# Design review: a minibinder against a Trichococcus Cof hydrolase

A phenylalanine on a surface helix of the target sits at the center of this site, surrounded by side chains from the binder. The target is a Cof subfamily protein of the haloacid dehalogenase superfamily from Trichococcus, and the sequence shown may be one domain of it.

Target: MNGMIKLIALDLDGTLLDSDHGISEANKQMIRTYKKRGCRFVLCTGRPFIGITAIIETLGLEGQGYAISFNGSVIHDLASNEIVHNRPLPFQDLLEIDRLSQKIGVDYHIQSTAGIFTTKHDINVHTAFDSWLNKSRINVRKLEDLHSTSINKVLFVSEPAKLEQKIAEVPDYFRRKYNLMKSLDCFFEFLDKRANKGTALNVVANRLGILPEEVMAIGDNDNDVSMLAYAGVSVAMGNGSEKAKATADFVTKSNDEDGVAYALEKWAN

The starting 68-residue minibinder: VNVDYEPFAEQLRGYRDPKEALVRALGSFSRSERLGFFQDVLEAARERGDDEVIAVAEESLALVRAGL

Folding the sequences together gives this model.
Amino acid sequence: MNGMIKLIALDLDGTLLDSDHGISEANKQMIRTYKKRGCRFVLCTGRPFIGITAIIETLGLEGQGYAISFNGSVIHDLASNEIVHNRPLPFQDLLEIDRLSQKIGVDYHIQSTAGIFTTKHDINVHTAFDSWLNKSRINVRKLEDLHSTSINKVLFVSEPAKLEQKIAEVPDYFRRKYNLMKSLDCFFEFLDKRANKGTALNVVANRLGILPEEVMAIGDNDNDVSMLAYAGVSVAMGNGSEKAKATADFVTKSNDEDGVAYALEKWAN
Amino acid sequence: VNVDYEPFAEQLRGYRDPKEALVRALGSFSRSERLGFFQDVLEAARERGDDEVIAVAEESLALVRAGL
């Protein structure tokens, strides 16, 4: 705990963003304070990069550093706005997941650095909502035409009760082969096993010459566990999952109670 | 909504009866997100004079508002 914190990784939904998807003035002010002290900030989110560019601008993070998107599948260099790290699923894995979706009877779409992709013309309402939420264009393509597309996530999509039933039908070997998670009750996600927030945060820290003990991470949910375990100082949100709280060094207030600002003031010294 | 309108509109029409199923299907999203989504759908449908989708969007907005 006594090392100087040089890099602060922040999850967005359920962490930096409140229940109305805004950022409190207390959180903004504390981020400004630690930026002035020379701390670097990296946003670390399940969202695509395009879905966080306004947040980057609001926090004054544009022009230097990095952003981690797609739960660690992608890293952008904010100086160049170029992708410097990409861990997509191989096309053969997409074919395997497509066969499973047909067998168990669940719709899916793909999140890519190039937008959202679906193989069906009758667009699932959850896919349309994902597109709306993240300002990501939907592209309808034949499955075979996706061989050259960056397949960052495959998402099974359905209303929650039906999705829970379909998740139970997923064979155990998928759980060993893929990084599987629910990001929302209506989304069950497949990522490459090498893609997680912790490994992406390690890539960012290494590029900055920053040691793990000099990293602070704040998150709320199961997809944050890898970065909470990586960081020298780790903080779970008060609204966080049991797994996130069990992994973290500390528990802060909720995302509706300025939990990020509280954590920075308390533990980022 | 950043999608070809007609395929999307056809999906919404599939929820026409009952429209409560559509609101519940999107229950994982916040109230403000669902209101924003359906308001944008309504505007797109009005621009096209699509009375069926207008009805779906208006009823969905009413249900979201009623459910607080």

All structures and binding effects described here are computed, and none is measured in a laboratory.

That central residue is target Phe129. In the starting design, binder Leu26 reaches it from helix 2, Phe29 from the following loop, and Glu33, Arg34 and Phe37 from helix 3. Each design is built on and compared with the reference, meaning the best design so far.

## Around the target's central helix

In the event of Ala25→Tyr + Glu33→Met, affinity is predicted to decrease. In the reference, the backbone of binder Ala25 hydrogen-bonds to target His126, and binder Glu33 hydrogen-bonds to target His21. Methionine is a poor substitute for that polar partner, and tyrosine may crowd helix 2, but the design cannot be placed reliably enough to check either idea.

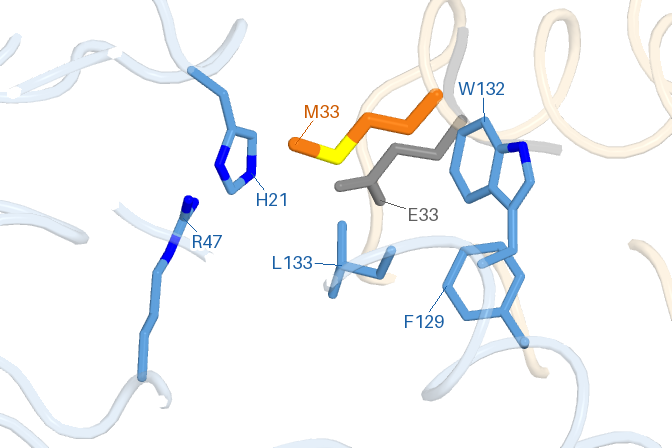
Glu33→Met near target His21, Arg47 and Phe129, with the old side chain gray, the new one orange and target residues blue. Throughout, dashed lines are the polar contacts of just the one model drawn; the text goes by what most predictions agree on, which may be fewer bonds.

For Phe37→Ile + Asp40→Ile, predicted binding is greatly weakened relative to the reference. On helix 3, binder Phe37 rests against target Phe129 and Trp132, and binder Asp40 hydrogen-bonds to that tryptophan. No dependable complex emerges with the isoleucines. The missing ring, the missing hydrogen-bond acceptor or both could be responsible.

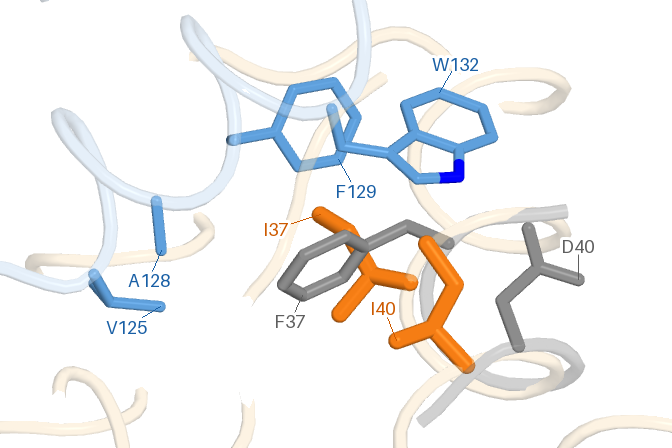
Phe37→Ile + Asp40→Ile, laid onto the reference pose beside target Phe129 and Trp132.

Upon Pro7→Thr + Arg34→Trp, the complex is expected to form much less readily. Binder Pro7, in helix 1, only grazes target His121 and Ile123, while binder Arg34 lies against target Phe129. A rigid indole may fit poorly where flexible arginine sits, though the new placement is uncertain and threonine may contribute.

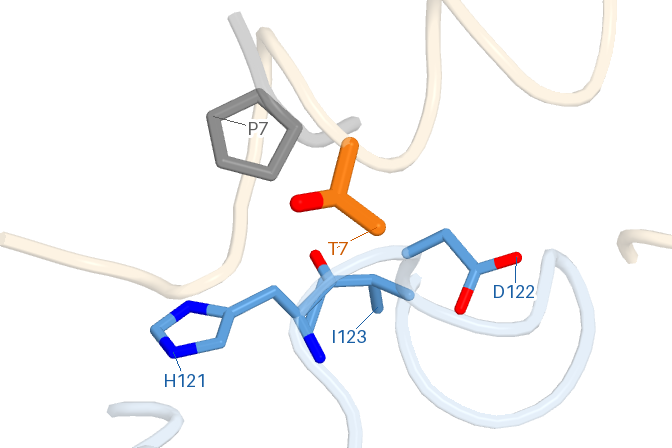
Pro7→Thr, laid onto the reference pose near target His121, Asp122 and Ile123.

Lys19→Pro + Glu33→Tyr: a better predicted binder. Position 19, in helix 2, has no lasting target contact with either residue. Binder Tyr33 retains glutamate's contacts, adds a hydrogen bond to target Arg47 and meets target Trp132, which suggests that a ring with a polar tip suits this mixed surface. Hydrogen bonds also appear from binder Ser30 to target His21 and from binder Asp4 to the backbone of target Ile138. Both replacements enter the reference.

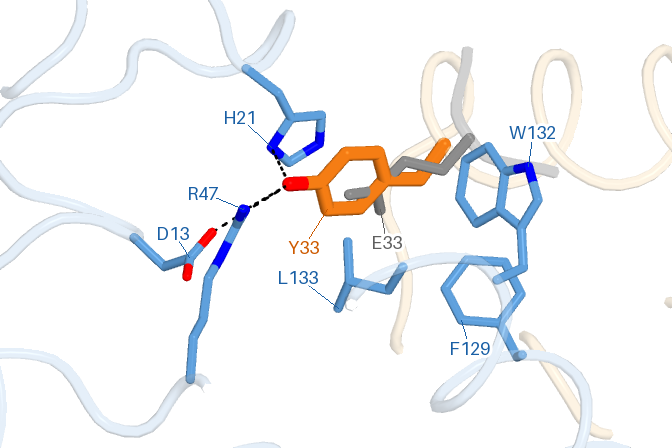
Glu33→Tyr among target His21, Arg47, Phe129, Trp132 and Leu133.

## The flanks: N-terminus, helix 1 and the loop after helix 2

With Asp4→Ser + Phe29→Ala, affinity is expected to fall. Binder Asp4 forms a salt bridge with target Arg137, whereas serine holds no consistent contact. Binder Ala29 still meets target Phe129 but no longer reaches Leu184, Cys186 or Phe187. The binder shifts and sheds other packing, plausibly because both flanks loosen together.

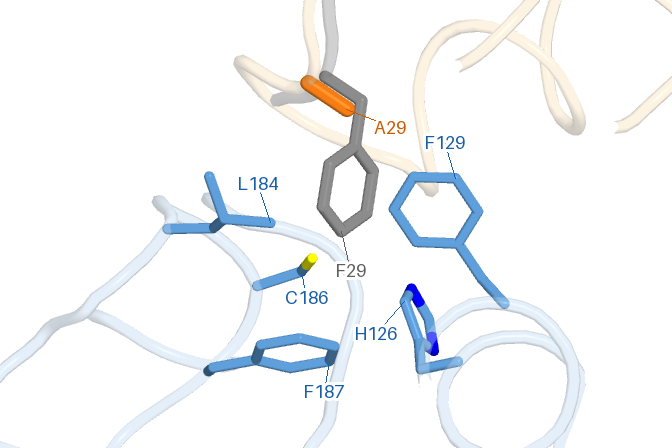
Phe29→Ala beside target Phe129, Leu184, Cys186 and Phe187.

For Val1→Met + Gly14→Lys, computed binding is greatly improved. Binder Lys14 extends from helix 1 to form a salt bridge with target Asp122, where glycine offers no contact. Binder Met1 gives up valine's faint touch on target Trp132, and binder Val3 moves from that tryptophan to target Lys135 and Ser136. The charge pair is the likeliest explanation, although it is not tested alone. Both replacements carry forward.

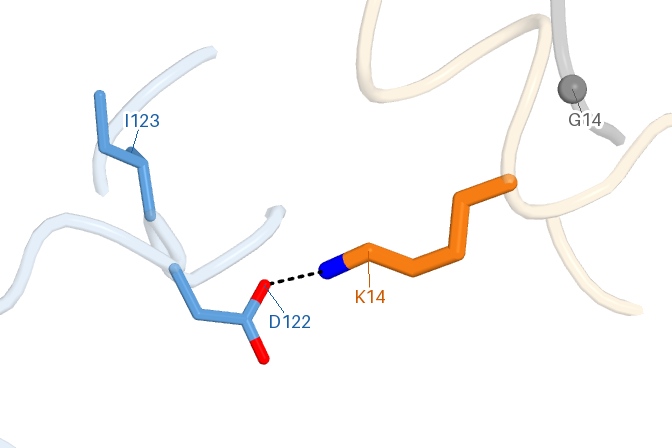
Gly14→Lys near target Asp122 and Ile123, with the earlier binder laid onto the new pose.

Upon Ser28→Ala + Phe29→Arg, the modelled complex forms far less readily, with no trustworthy arrangement. In the reference, binder Ser28 touches target Cys186 and binder Phe29 sits among target Phe129, Leu184 and Phe187. Burying a charge in that nonpolar patch is probably costly, and losing the serine hydroxyl may matter too.

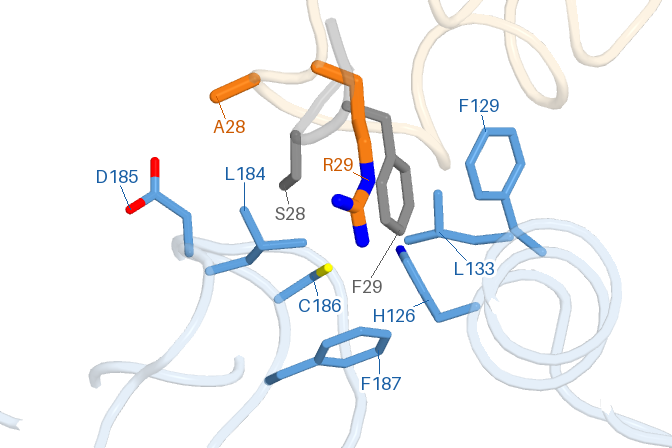
Ser28→Ala + Phe29→Arg, laid onto the reference pose by target Phe129, Leu184, Cys186 and Phe187.

Asn2→Met + Gln11→Tyr: a much worse binder in the prediction. Position 2 is marginal before and after. Binder Gln11, in helix 1, hydrogen-bonds to the backbone of target Ile123. Tyrosine spreads over target Ile123, Val125, Ala128 and Trp132 without that bond, and binder Ser30 loses target His21. The added bulk may disturb how the whole binder sits.

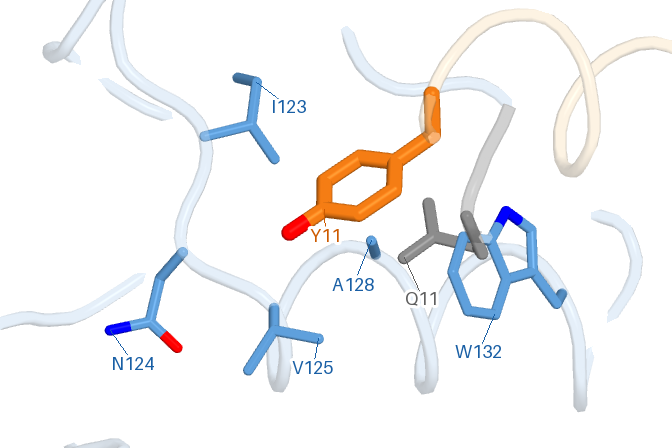
Gln11→Tyr near target Ile123, Val125, Ala128 and Trp132, with the earlier binder laid onto the new pose.

## Beside target Trp132

In the event of Phe8→Ala, predicted affinity rises sharply. Binder Phe8, in helix 1, lies against target Ala128, Ser131 and Trp132. Alanine makes no persistent contact, but binder Val3 now settles against target Ser131 and Trp132. The ring may therefore obstruct a better fit of the N-terminal segment, a reminder that touching the target is not always helpful. Ala8 joins the reference.

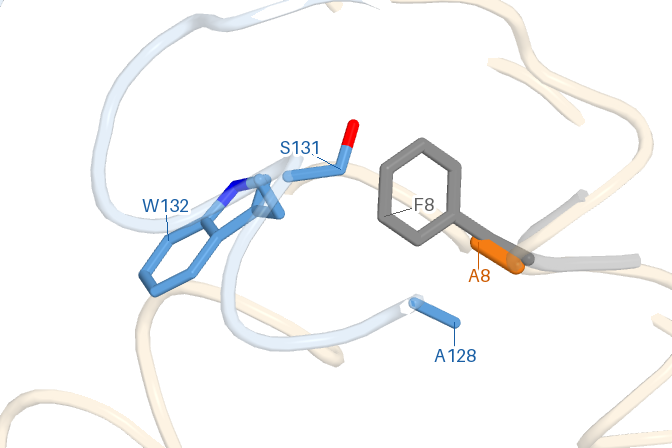
Phe8→Ala beside target Ala128, Ser131 and Trp132.

For Val3→Phe, the prediction is weaker binding than the reference. In the binder's N-terminal loop, valine nestles among target Ser131, Trp132, Lys135 and Ser136. Phenylalanine keeps only Trp132, apparently being too large for the niche. New hydrogen bonds from binder Asp4 to target Ser131 and Ile138 do not compensate.

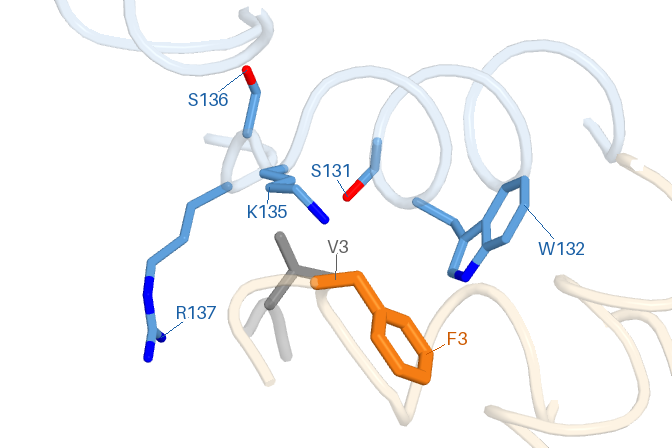
Val3→Phe among target Ser131, Trp132, Lys135 and Ser136.

Upon Leu22→Ile + Phe37→Leu, the complex is predicted to form much less readily, and its geometry is unresolved. Binder Leu22, in helix 2, only brushes target Val125, so suspicion falls on removing the Phe37 ring from target Phe129 and Trp132. However, isoleucine's branching near the backbone could also unsettle helix 2.

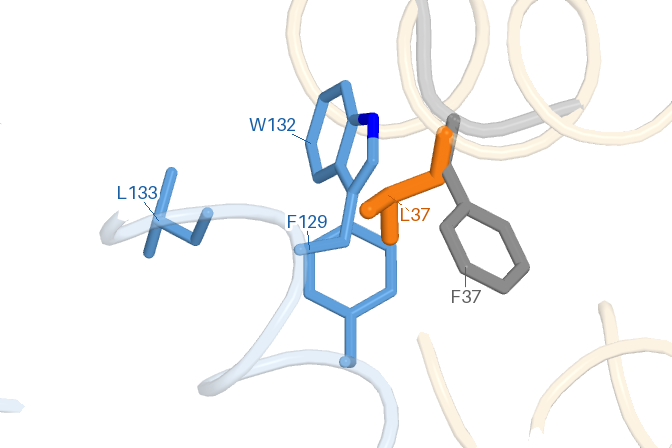
Phe37→Leu, laid onto the reference pose by target Phe129, Trp132 and Leu133.

## The target's Asp185 loop and the binder's helix 3

Phe29→Thr: essentially no change in predicted binding. The binder's ring contacts with target His126, Phe129, Leu184, Cys186 and Phe187 give way to threonine touching target Asp185 and hydrogen-bonding to its backbone. Packing also redistributes elsewhere, with binder Leu22 engaging target Val125. The ring thus seems dispensable when other contacts compensate. The reference keeps Phe29.

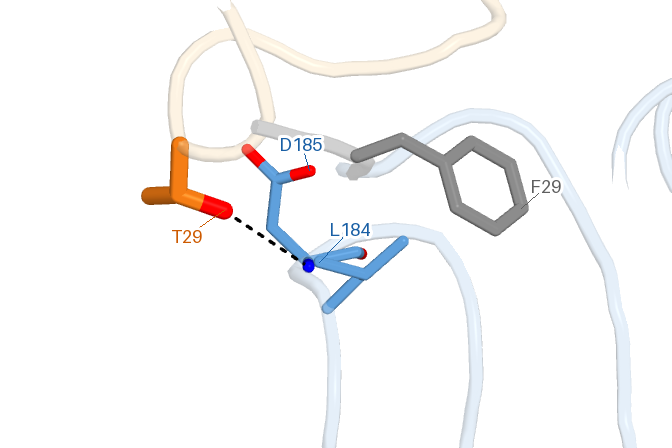
Phe29→Thr by target Leu184 and Asp185, with the earlier binder laid onto the new pose.

With Ser28→Phe, affinity is expected to drop steeply. Binder Ser28 hydrogen-bonds to target Asp185 and touches Cys186, whereas phenylalanine lies against target Pro160. Binder Phe29 also loses target Phe187, and binder Arg34 loses target Phe129. This lone replacement suggests that the loop fits best with a small polar residue here.

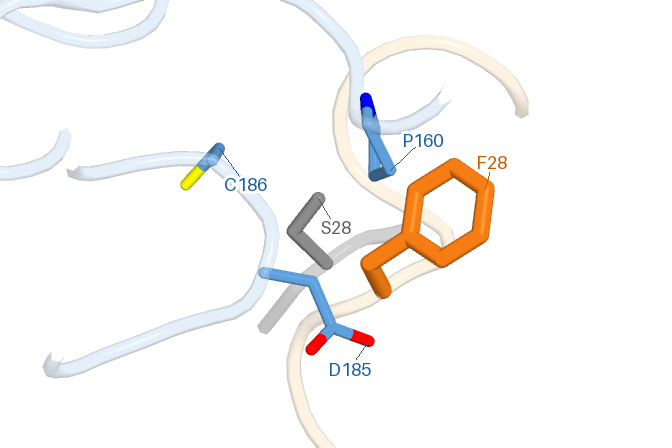
Ser28→Phe near target Pro160, Asp185 and Cys186.

For Gly36→Leu, computed binding is about level with the reference. Glycine in binder helix 3 scarcely reaches target Trp132, while leucine rests against it, and binder Tyr15 gains contact with target Val125. The contacts do not explain why the extra packing brings no benefit. Gly36 stays.

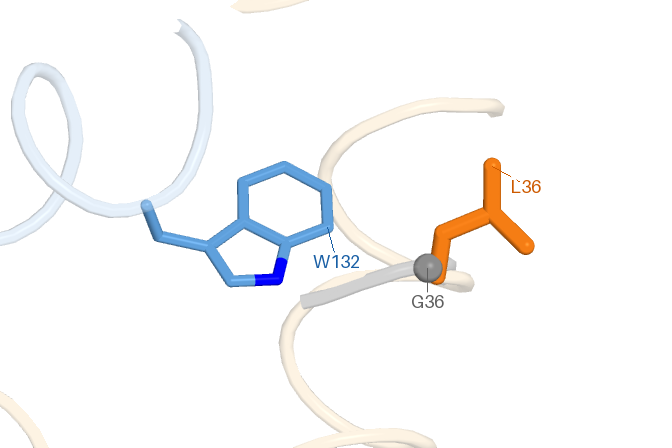
Gly36→Leu beside target Trp132.

## The charged rim and the nonpolar center

Upon Asp4→Asn + Tyr15→Phe, the modelled complex forms far less readily. Binder Asn4 hydrogen-bonds to target Ser131 and the Ile138 backbone but cannot keep the salt bridge with Arg137, and binder Val3 slips from target Ser131 and Ser136. Position 15, in helix 1, loses a glancing contact with target Val125. The lost charge is a plausible cause, though the tyrosine hydroxyl could matter within the binder.

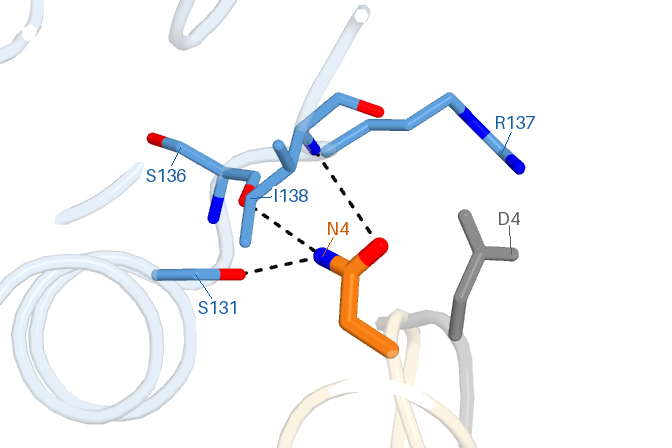
Asp4→Asn among target Ser131, Ser136, Arg137 and Ile138.

Asp4→Pro + Phe29→His: a worse predicted binder. Proline touches target Arg137 without pairing with its charge. Histidine retains target Phe129, Leu184 and Phe187 but loses His126 and Cys186. The hydrogen bonds from binder Ala25 to target His126 and from binder Ser28 to target Asp185 also vanish, so either flank could account for the decline.

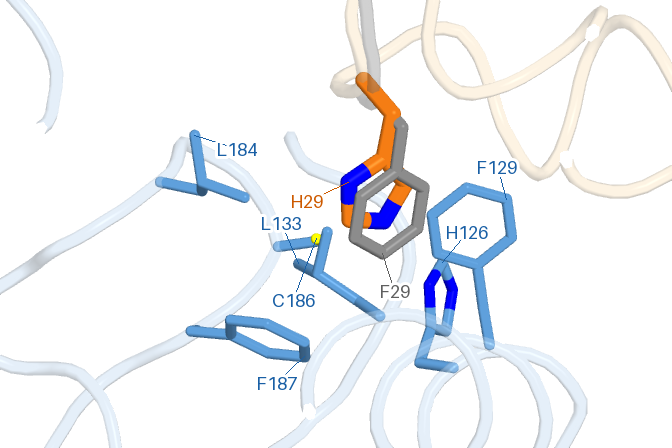
Phe29→His among target His126, Phe129, Leu184, Cys186 and Phe187.

In the event of Pro7→Tyr + Phe37→Tyr, affinity is predicted to decrease greatly. Binder Tyr7 adds target Ile123 to proline's contact with Ile138, and binder Tyr37 keeps target Phe129 and Trp132. The damage may be indirect: binder Val3 leaves most of its niche, and binder Glu10 approaches the like charge of target Asp122. Neither replacement can be singled out.

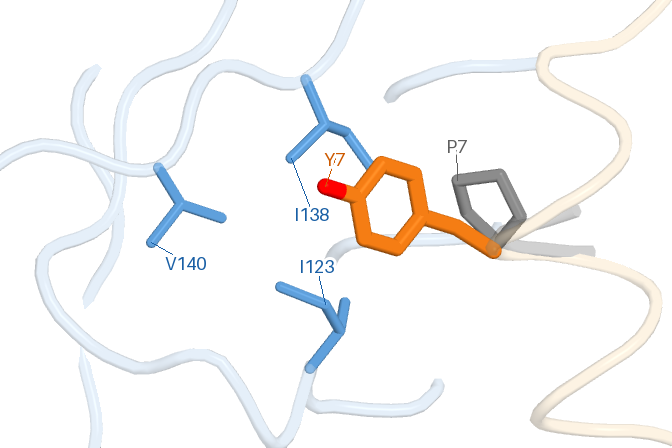
Pro7→Tyr near target Ile123, Ile138 and Val140.

For Lys14→Leu + Leu26→Lys, predicted binding is severely weakened, and no reliable placement results. Leucine cannot reproduce the salt bridge from binder Lys14 to target Asp122. Lysine brings a charge to where binder Leu26 covers target Val125 and Phe129. Both replacements appear mismatched to the surface they would face.

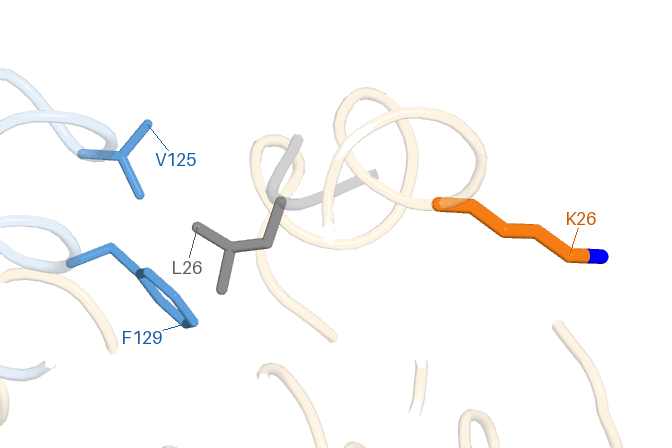
Leu26→Lys, laid onto the reference pose by target Val125 and Phe129.

## The interface as a whole

The best design carries Val1→Met + Phe8→Ala + Gly14→Lys + Lys19→Pro + Glu33→Tyr. It is predicted to bind far better than the start, and its interface is modelled with confidence.

Its sequence: MNVDYEPAAEQLRKYRDPPEALVRALGSFSRSYRLGFFQDVLEAARERGDDEVIAVAEESLALVRAGL

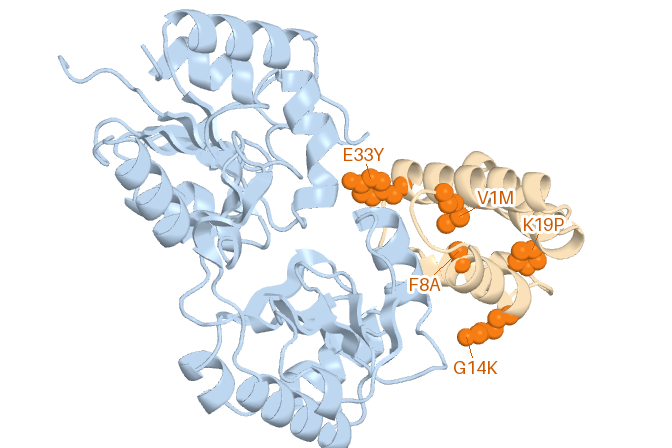
The whole final complex, with the target pale blue, the binder pale orange and side chains that differ from the start as orange spheres.

The predictions favor a binder that covers target Phe129 and Trp132 with nonpolar and aromatic side chains: leucine at 26, phenylalanine at 37 and tyrosine at 33, which also hydrogen-bonds to target His21 and Arg47. Around this center, they favor a positive charge at binder position 14 facing target Asp122, a negative charge at 4 facing target Arg137, and hydrogen bonds from binder Gln11, Ser30 and Asp40. Most of these preferences rest on paired replacements or on contacts alone.

Single replacements give firmer guidance. The predictions prefer compact residues at binder positions 3, 8 and 28, where valine, alanine and serine respectively outperform phenylalanine. Position 29 accepts phenylalanine or threonine through different contacts, and position 36 accepts glycine or leucine. The computed outcomes argue against bulky rings at the compact positions and, more tentatively, against positive charge at 26 or 29, replacing Phe37, or giving up either salt bridge.